Student: The target is a bacterial ParE-like toxin domain-containing protein.

Target sequence: MNYRLRSYTLPSFWDAYRRLPERVKQQARESYEYFLSDPRHPSLDFKRVGQRRPVYSVRVNIDYRALGVLDSGEIVWFWIGPHDEYDRLLRRN

Starting minibinder: MSKEEYFYKKFDEVFPKVEKEIKEFLRNIIKERNVKLTKKAIIKLMIEAEKEAKKLLKKYLGDDEDVIMFIPPLVVIAIYDFLLEAKKKQ

Backbone model:
Amino acid sequence: MNYRLRSYTLPSFWDAYRRLPERVKQQARESYEYFLSDPRHPSLDFKRVGQRRPVYSVRVNIDYRALGVLDSGEIVWFWIGPHDEYDRLLRRN
Amino acid sequence: MSKEEYFYKKFDEVFPKVEKEIKEFLRNIIKERNVKLTKKAIIKLMIEAEKEAKKLLKKYLGDDEDVIMFIPPLVVIAIYDFLLEAKKKQ
């Protein structure tokens, strides 16, 4: 079964993206290409991180993550940033 | 204190007001437009709600370039939670 997720990106994701160091922007684009090809690519560490809501995380590098909400084969990317910042978000969720 | 640290401190103080006003904004749109909350409608409303959230953050936190260009993830999740709960009630 060829499983590909339809991907949407909110303006909030791009706002966060623009503030990233250029090296991290490049790595984020590479992660996105892996995601389009195969969301289960090992480098992505694509996994659910939200207990109550289907919030998923992908790894950009050791320090940076991207977040999306996944529902019925569609993912809506809404944030990208330092790993320690999303811990605060997850605790509140 | 860094800019980011100061921003998040001020944001925590105003977040309850932002959340309340965003929920009311969405509630009014859903009622007045008779919106059926399909997945596409939810994505569309999340985009509209982000625009309103930027206005509210600007109102409460000022016109700093960082405020204008950044919506904290907590706001986006609050928007999504509200829309999911509203869908369940339809």

Tutor: Every structure and effect here is a computer prediction, with nothing measured in a lab.

Student: Does the binder mutation D12I improve binding, or is it a liability?

Tutor: It's a predicted liability, so the starting design remains the parent, the best so far. D12, in the binder's first helix, forms a salt bridge with target R92. Isoleucine cannot pair with that charge, which may be the cause, but the variant has no reliable pose to inspect.

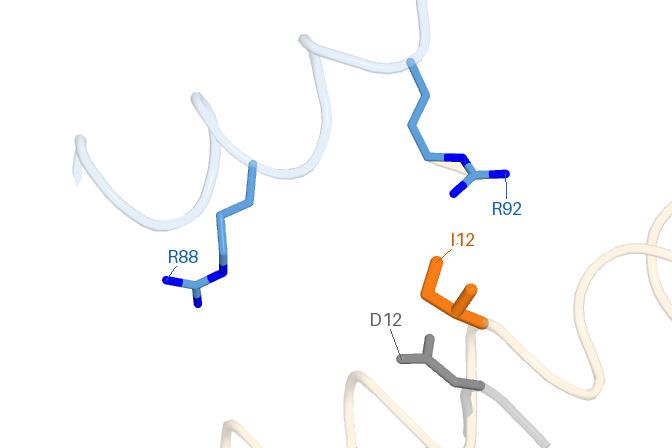
Binder mutation D12I, with the old side chain gray, the new one orange, and target R88 and R92 blue. Each close-up shows one of several predicted models, with close polar atoms joined by dashes; the text counts only contacts that most of the models share.

Student: How is binding affected by Y8E in the binder?

Tutor: Positively, by prediction, and this becomes the parent. The tyrosine in helix 1 only grazes target E85 and R88. Glutamate forms salt bridges with target R88 and R92, and binder E4 now rests against R88. An acid probably suits these arginines better than a ring does.

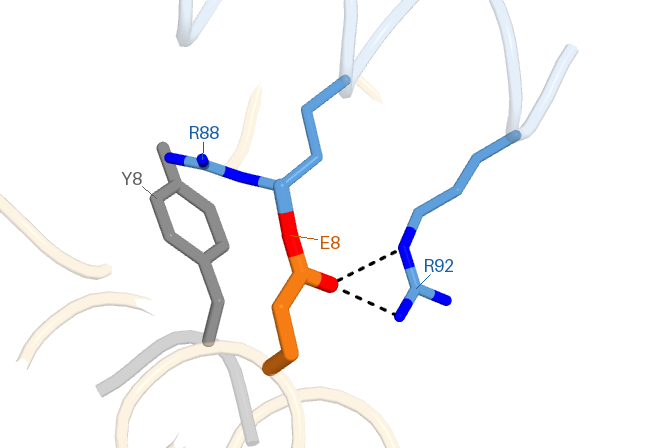
Y8E with target R88 and R92, the old binder overlaid on the new pose.

Student: What do D12Y and I68R together do to recognition of the target?

Tutor: Predicted recognition suffers badly, so both are dropped. Tyrosine still touches target R92 but loses the salt bridge, while binder E4 and L74 lose contact with target R88 and R92, respectively. Position 68, in helix 3, has no steady partner either way. The lost acid is a plausible cause, though this step cannot separate the mutations.

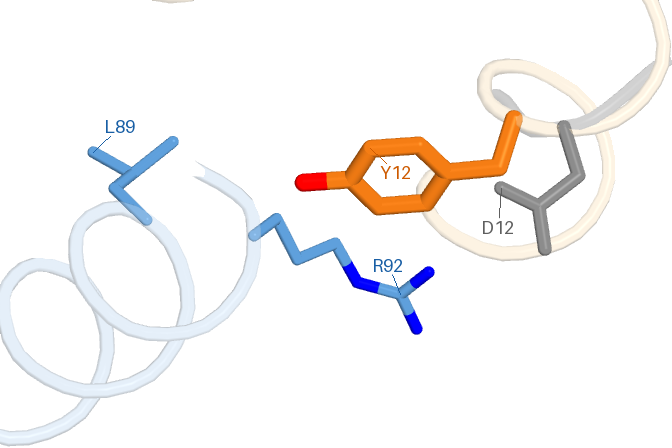
D12Y with target L89 and R92.

Student: Is L74S bad news for binding?

Tutor: Yes, the prediction is worse, and the parent stays. Leucine in helix 3 lies against target R92, whereas serine only brushes target L89, R92 and N93. The small polar side chain probably covers too little of that surface, and a new salt bridge from binder K39 to target E74 doesn't compensate.

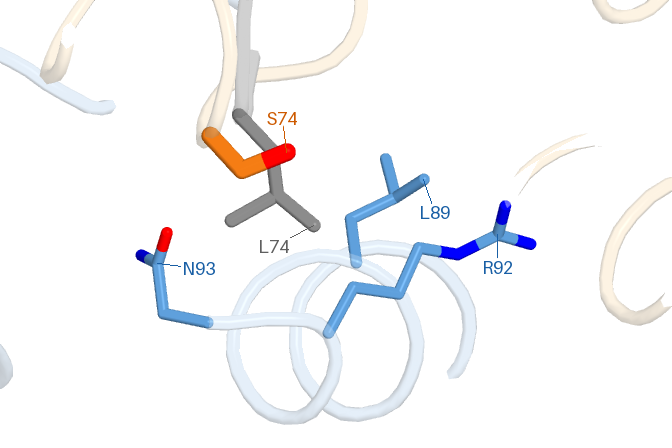
L74S with target L89, R92 and N93.

Student: How does the variant with D12H, I68T, V76R and D81W fare compared with the parent?

Tutor: It is predicted to fare far worse, and none of its mutations is kept. In the parent, binder D12 forms a salt bridge with target R92. Along the binder's third helix, D81 forms another with target R53, V76 lies against target F78, and I68 has no steady partner. The variant cannot be placed reliably. Losing acids and putting arginine on a hydrophobic patch could both hurt, but no single mutation can be blamed.

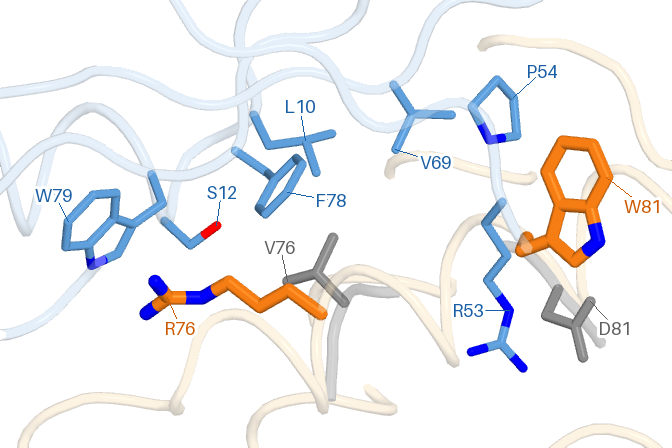
Binder V76R and D81W with target L10, R53, P54, V69, F78 and W79.

Student: Does E50D improve binding, or is it a liability?

Tutor: It greatly improves predicted binding, so the parent now carries Y8E and E50D. In helix 2, either acid at position 50 touches target L10 and S12 and hydrogen-bonds to the side chain and backbone of S12. Aspartate also meets target P11, as binder K51 now does, and binder M69 gains target D15 and A16. The shorter side chain may draw the surfaces closer while keeping the hydrogen bonds.

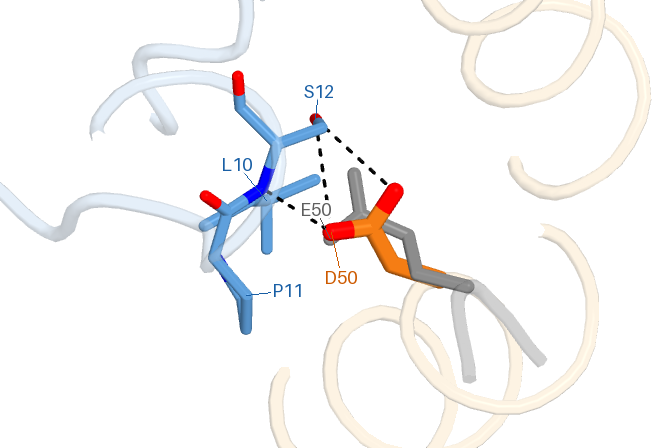
E50D with target L10, P11 and S12.

Student: How is binding affected by D50S with F70Y?

Tutor: Very negatively, by prediction, so neither is kept. Serine retains target L10 but loses P11 and the hydrogen bonds to S12. The ring at binder position 70, in helix 3, shifts from target R88 to E85 and L89, and binder D81 loses a salt bridge to target R52. The missing hydrogen bonds look costly, but either mutation could contribute.

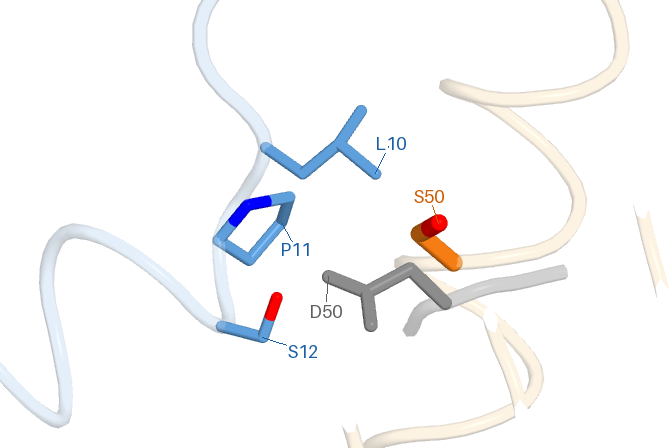
D50S with target L10, P11 and S12.

Student: What does I43L do to recognition?

Tutor: Predicted recognition looks essentially the same, and I43 stays. Either side chain in helix 2 sits against target Y8 and V76, suggesting that this patch accepts both hydrophobic shapes.

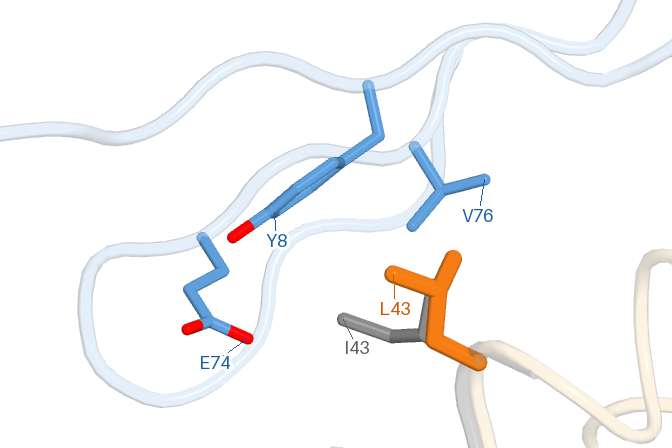
I43L with target Y8, E74 and V76.

Student: Is E8Q bad news for binding?

Tutor: It's predicted to be neither good nor bad, so E8 stays. Glutamine only skims target R92, and the salt bridges to that arginine from binder positions 8 and 12 both disappear. The contacts don't explain this tolerance, which cautions against crediting earlier outcomes to charge alone.

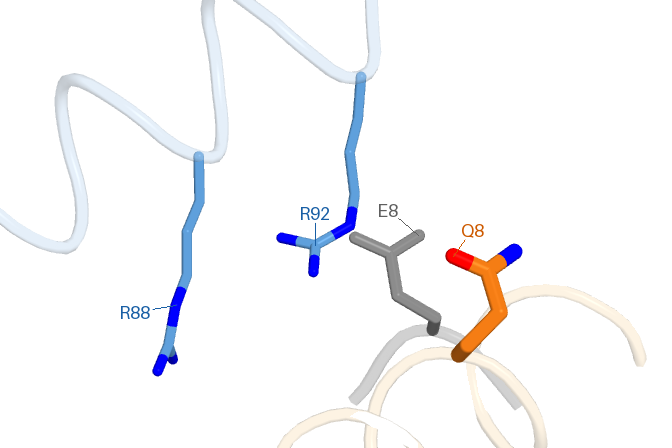
E8Q with target R88 and R92.

Student: How does I47S fare against the parent?

Tutor: About equally in the prediction, and it isn't kept. Isoleucine in helix 2 rests on target L10 and P11, which serine hardly reaches, so that packing seems dispensable.

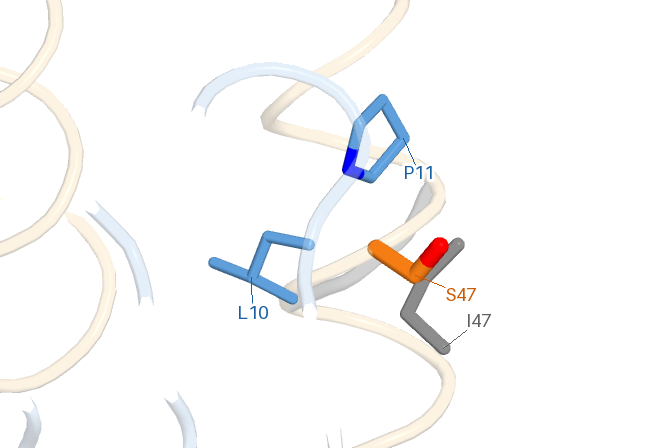
I47S with target L10 and P11.

Student: Does K39S improve binding, or is it a liability?

Tutor: Neither; it's predicted to be neutral, and the parent stays. Lysine in helix 2 touches target S72 and hydrogen-bonds to its backbone, while serine just grazes target S72 and E74. That bond to a loop apparently adds little.

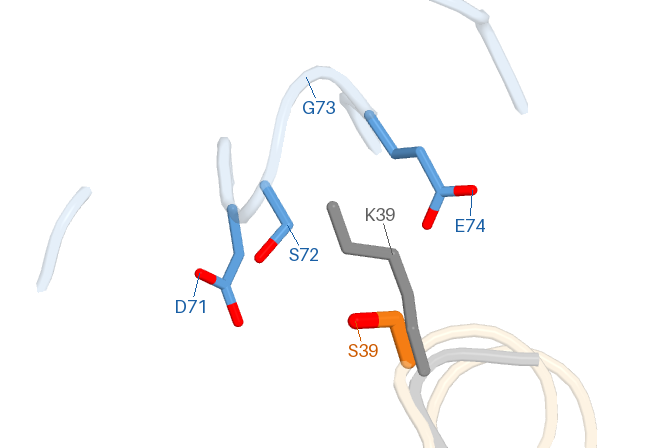
K39S with target D71, S72, G73 and E74.

Student: How is binding affected by K51V?

Tutor: It isn't, really, according to the prediction, and K51 stays. Both side chains in helix 2 lean on target P11, so the contact probably relies on their carbon atoms and needs no charge.

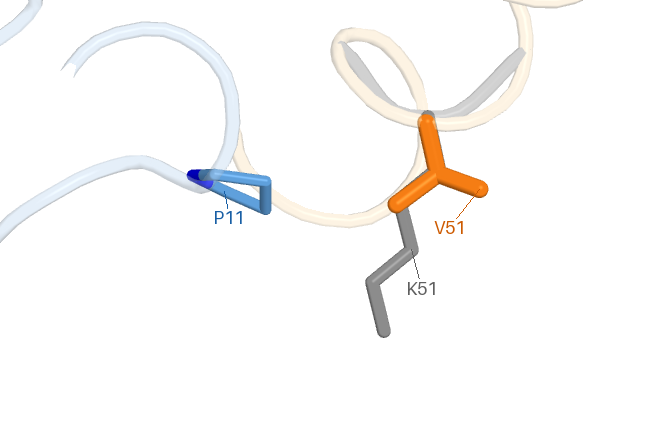
K51V with target P11.

Student: What do F7E and Y80H together do to recognition?

Tutor: Predicted recognition improves, and both enter the parent. In helix 1, phenylalanine hardly reaches target R88, while glutamate forms a salt bridge with it despite nearby target E85. In helix 3, histidine keeps target V69 but gives up P54 and a hydrogen bond to D71. Binder E8 also pairs with target R88, and binder M69 shifts to target W79 and P82. Better charge pairing may help, but neither mutation is tested alone.

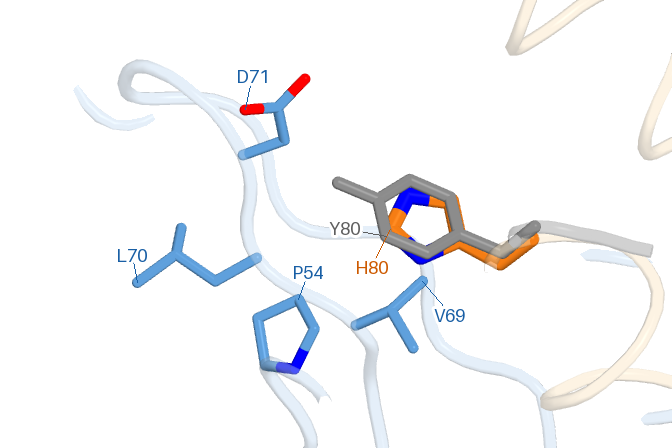
Y80H with target P54, V69, L70 and D71.

Student: Is L74S bad news for binding in this parent?

Tutor: Yes, the predicted loss is large, and L74 stays. Leucine now lies against target L89, R92 and N93, whereas serine only brushes N93. Binder E8 also loses its salt bridges to target R88 and R92. Both L74S steps suggest that leucine's bulk helps seat the binder on this target helix.

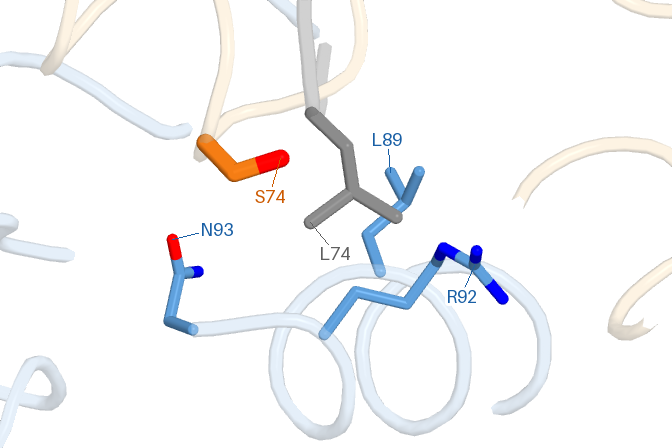
L74S with target L89, R92 and N93.

Student: How does the variant with F11Y, K39S, P72L and D81W fare against the parent?

Tutor: It is predicted to fare better, and all four carry forward. Binder Y11 keeps the contact with target R92, S39 trades a hydrogen bond to target S72 for one to E74, and L72 reaches target S12 where proline has no steady partner. Binder W81 replaces salt bridges to target R52 and R53 with packing across both and P54. Binder D66 also pairs with target R19. Broader packing may explain the gain, but the credit cannot be divided.

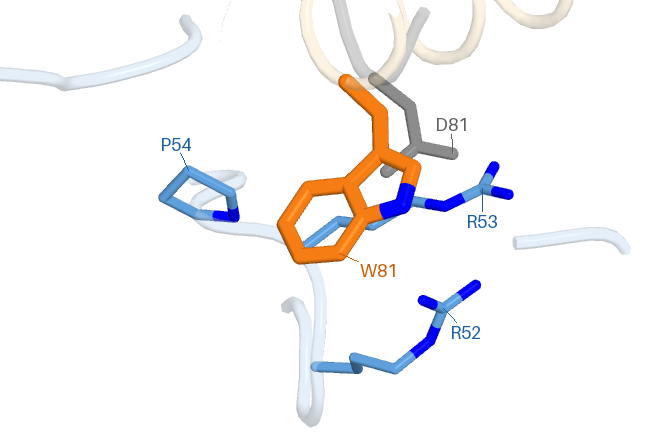
D81W with target R52, R53 and P54.

Student: Does H80W improve binding, or is it a liability?

Tutor: Neither, by prediction, so H80 stays. Tryptophan keeps target V69 and adds P54, but binder W81 loses target R52, L84 loses target P54, and K87 loses its salt bridge to target D71. The gains and losses may cancel.

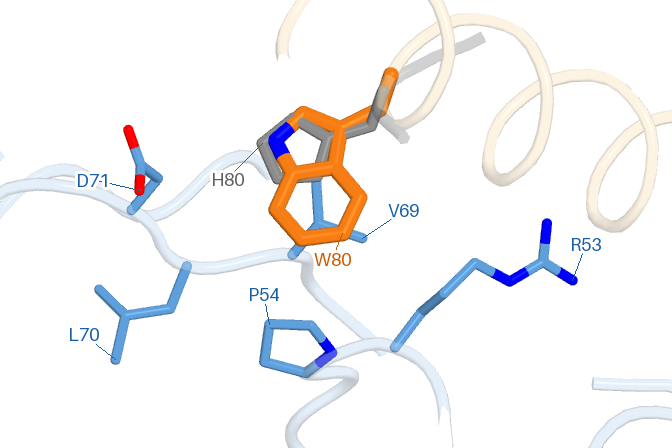
H80W with target R53, P54, V69, L70 and D71.

Student: How is binding affected by W81Y?

Tutor: Hardly at all in the prediction, and the parent stays. Tyrosine keeps target R53 but not R52 or P54, so tryptophan's wider reach seems unnecessary.

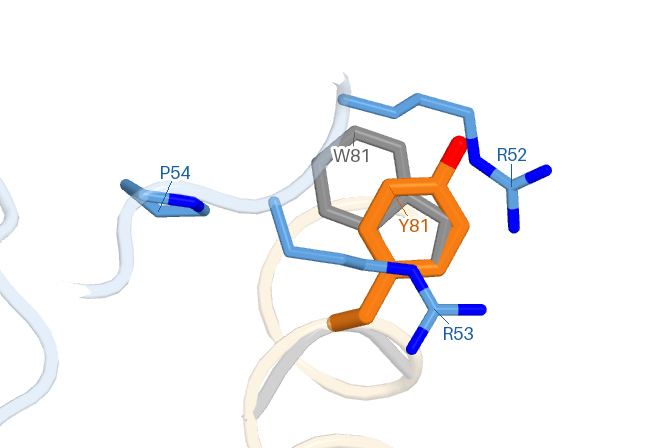
W81Y with target R52, R53 and P54.

Student: What does W81E do to recognition?

Tutor: Predicted recognition looks essentially the same, so W81 stays. Glutamate lies against target R53 and forms salt bridges with it and R52. This loop seems to accept either an acid that pairs with its arginines or a ring that rests on them.

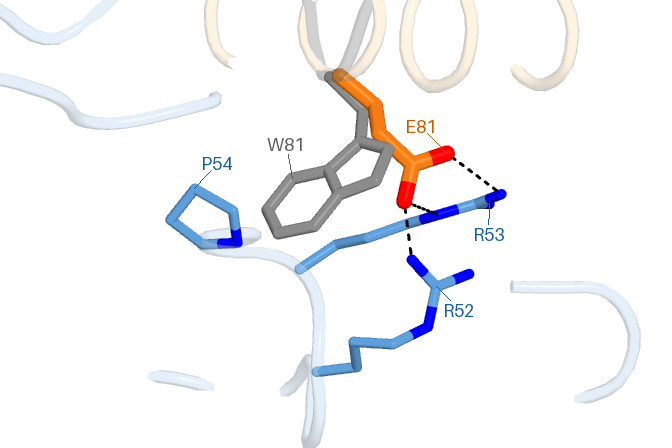
W81E with target R52, R53 and P54.

Student: Are Y11L, F70N, L72P and L74P together bad news for binding?

Tutor: Yes, the prediction is far worse, and all are dropped. Binder position 11 loses target R92, position 70 loses R88 and L89, position 72 loses S12, and position 74 keeps only L89. Prolines may also distort helix 3, although earlier parents accommodate P72. The individual effects cannot be separated.

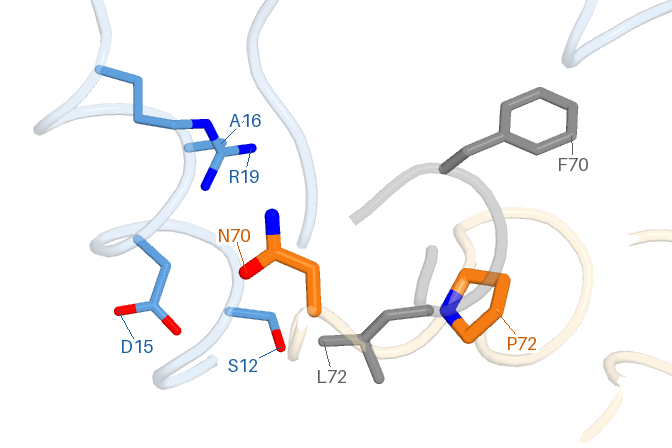
F70N and L72P with target S12, D15, A16 and R19, the old binder overlaid on the new pose.

Student: Which design is best overall?

Tutor: The one carrying F7E, Y8E, F11Y, K39S, E50D, P72L, Y80H and D81W. It is predicted to bind far better than the start, with a confidently modelled interface.

Its sequence: MSKEEYEEKKYDEVFPKVEKEIKEFLRNIIKERNVKLTSKAIIKLMIEADKEAKKLLKKYLGDDEDVIMFILPLVVIAIHWFLLEAKKKQ

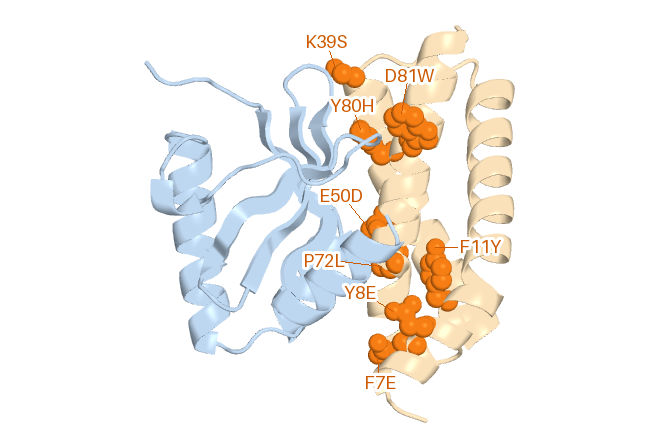
The final complex, with the target pale blue, the binder pale orange, and side chains that differ from the start as orange spheres.

Student: What does this target want from a binder?

Tutor: The predictions favor aspartate at binder position 50, hydrogen-bonded to target S12, and leucine at 74, against target L89 and R92. They also favor acids at binder positions 7, 8 and 12, facing target R88 and R92, although glutamine serves at 8. Rings at binder 11 and 70 and valine at 76 supply packing, but like position 7 they are only changed alongside other mutations.

There is more freedom at binder positions 39, 43, 47, 51 and 80, and position 81 takes a ring or an acid. The predictions argue against serine at 74 or replacing D12, and, less certainly, against losing the hydrogen bonds at 50, putting proline at 74, or placing a charge against target F78.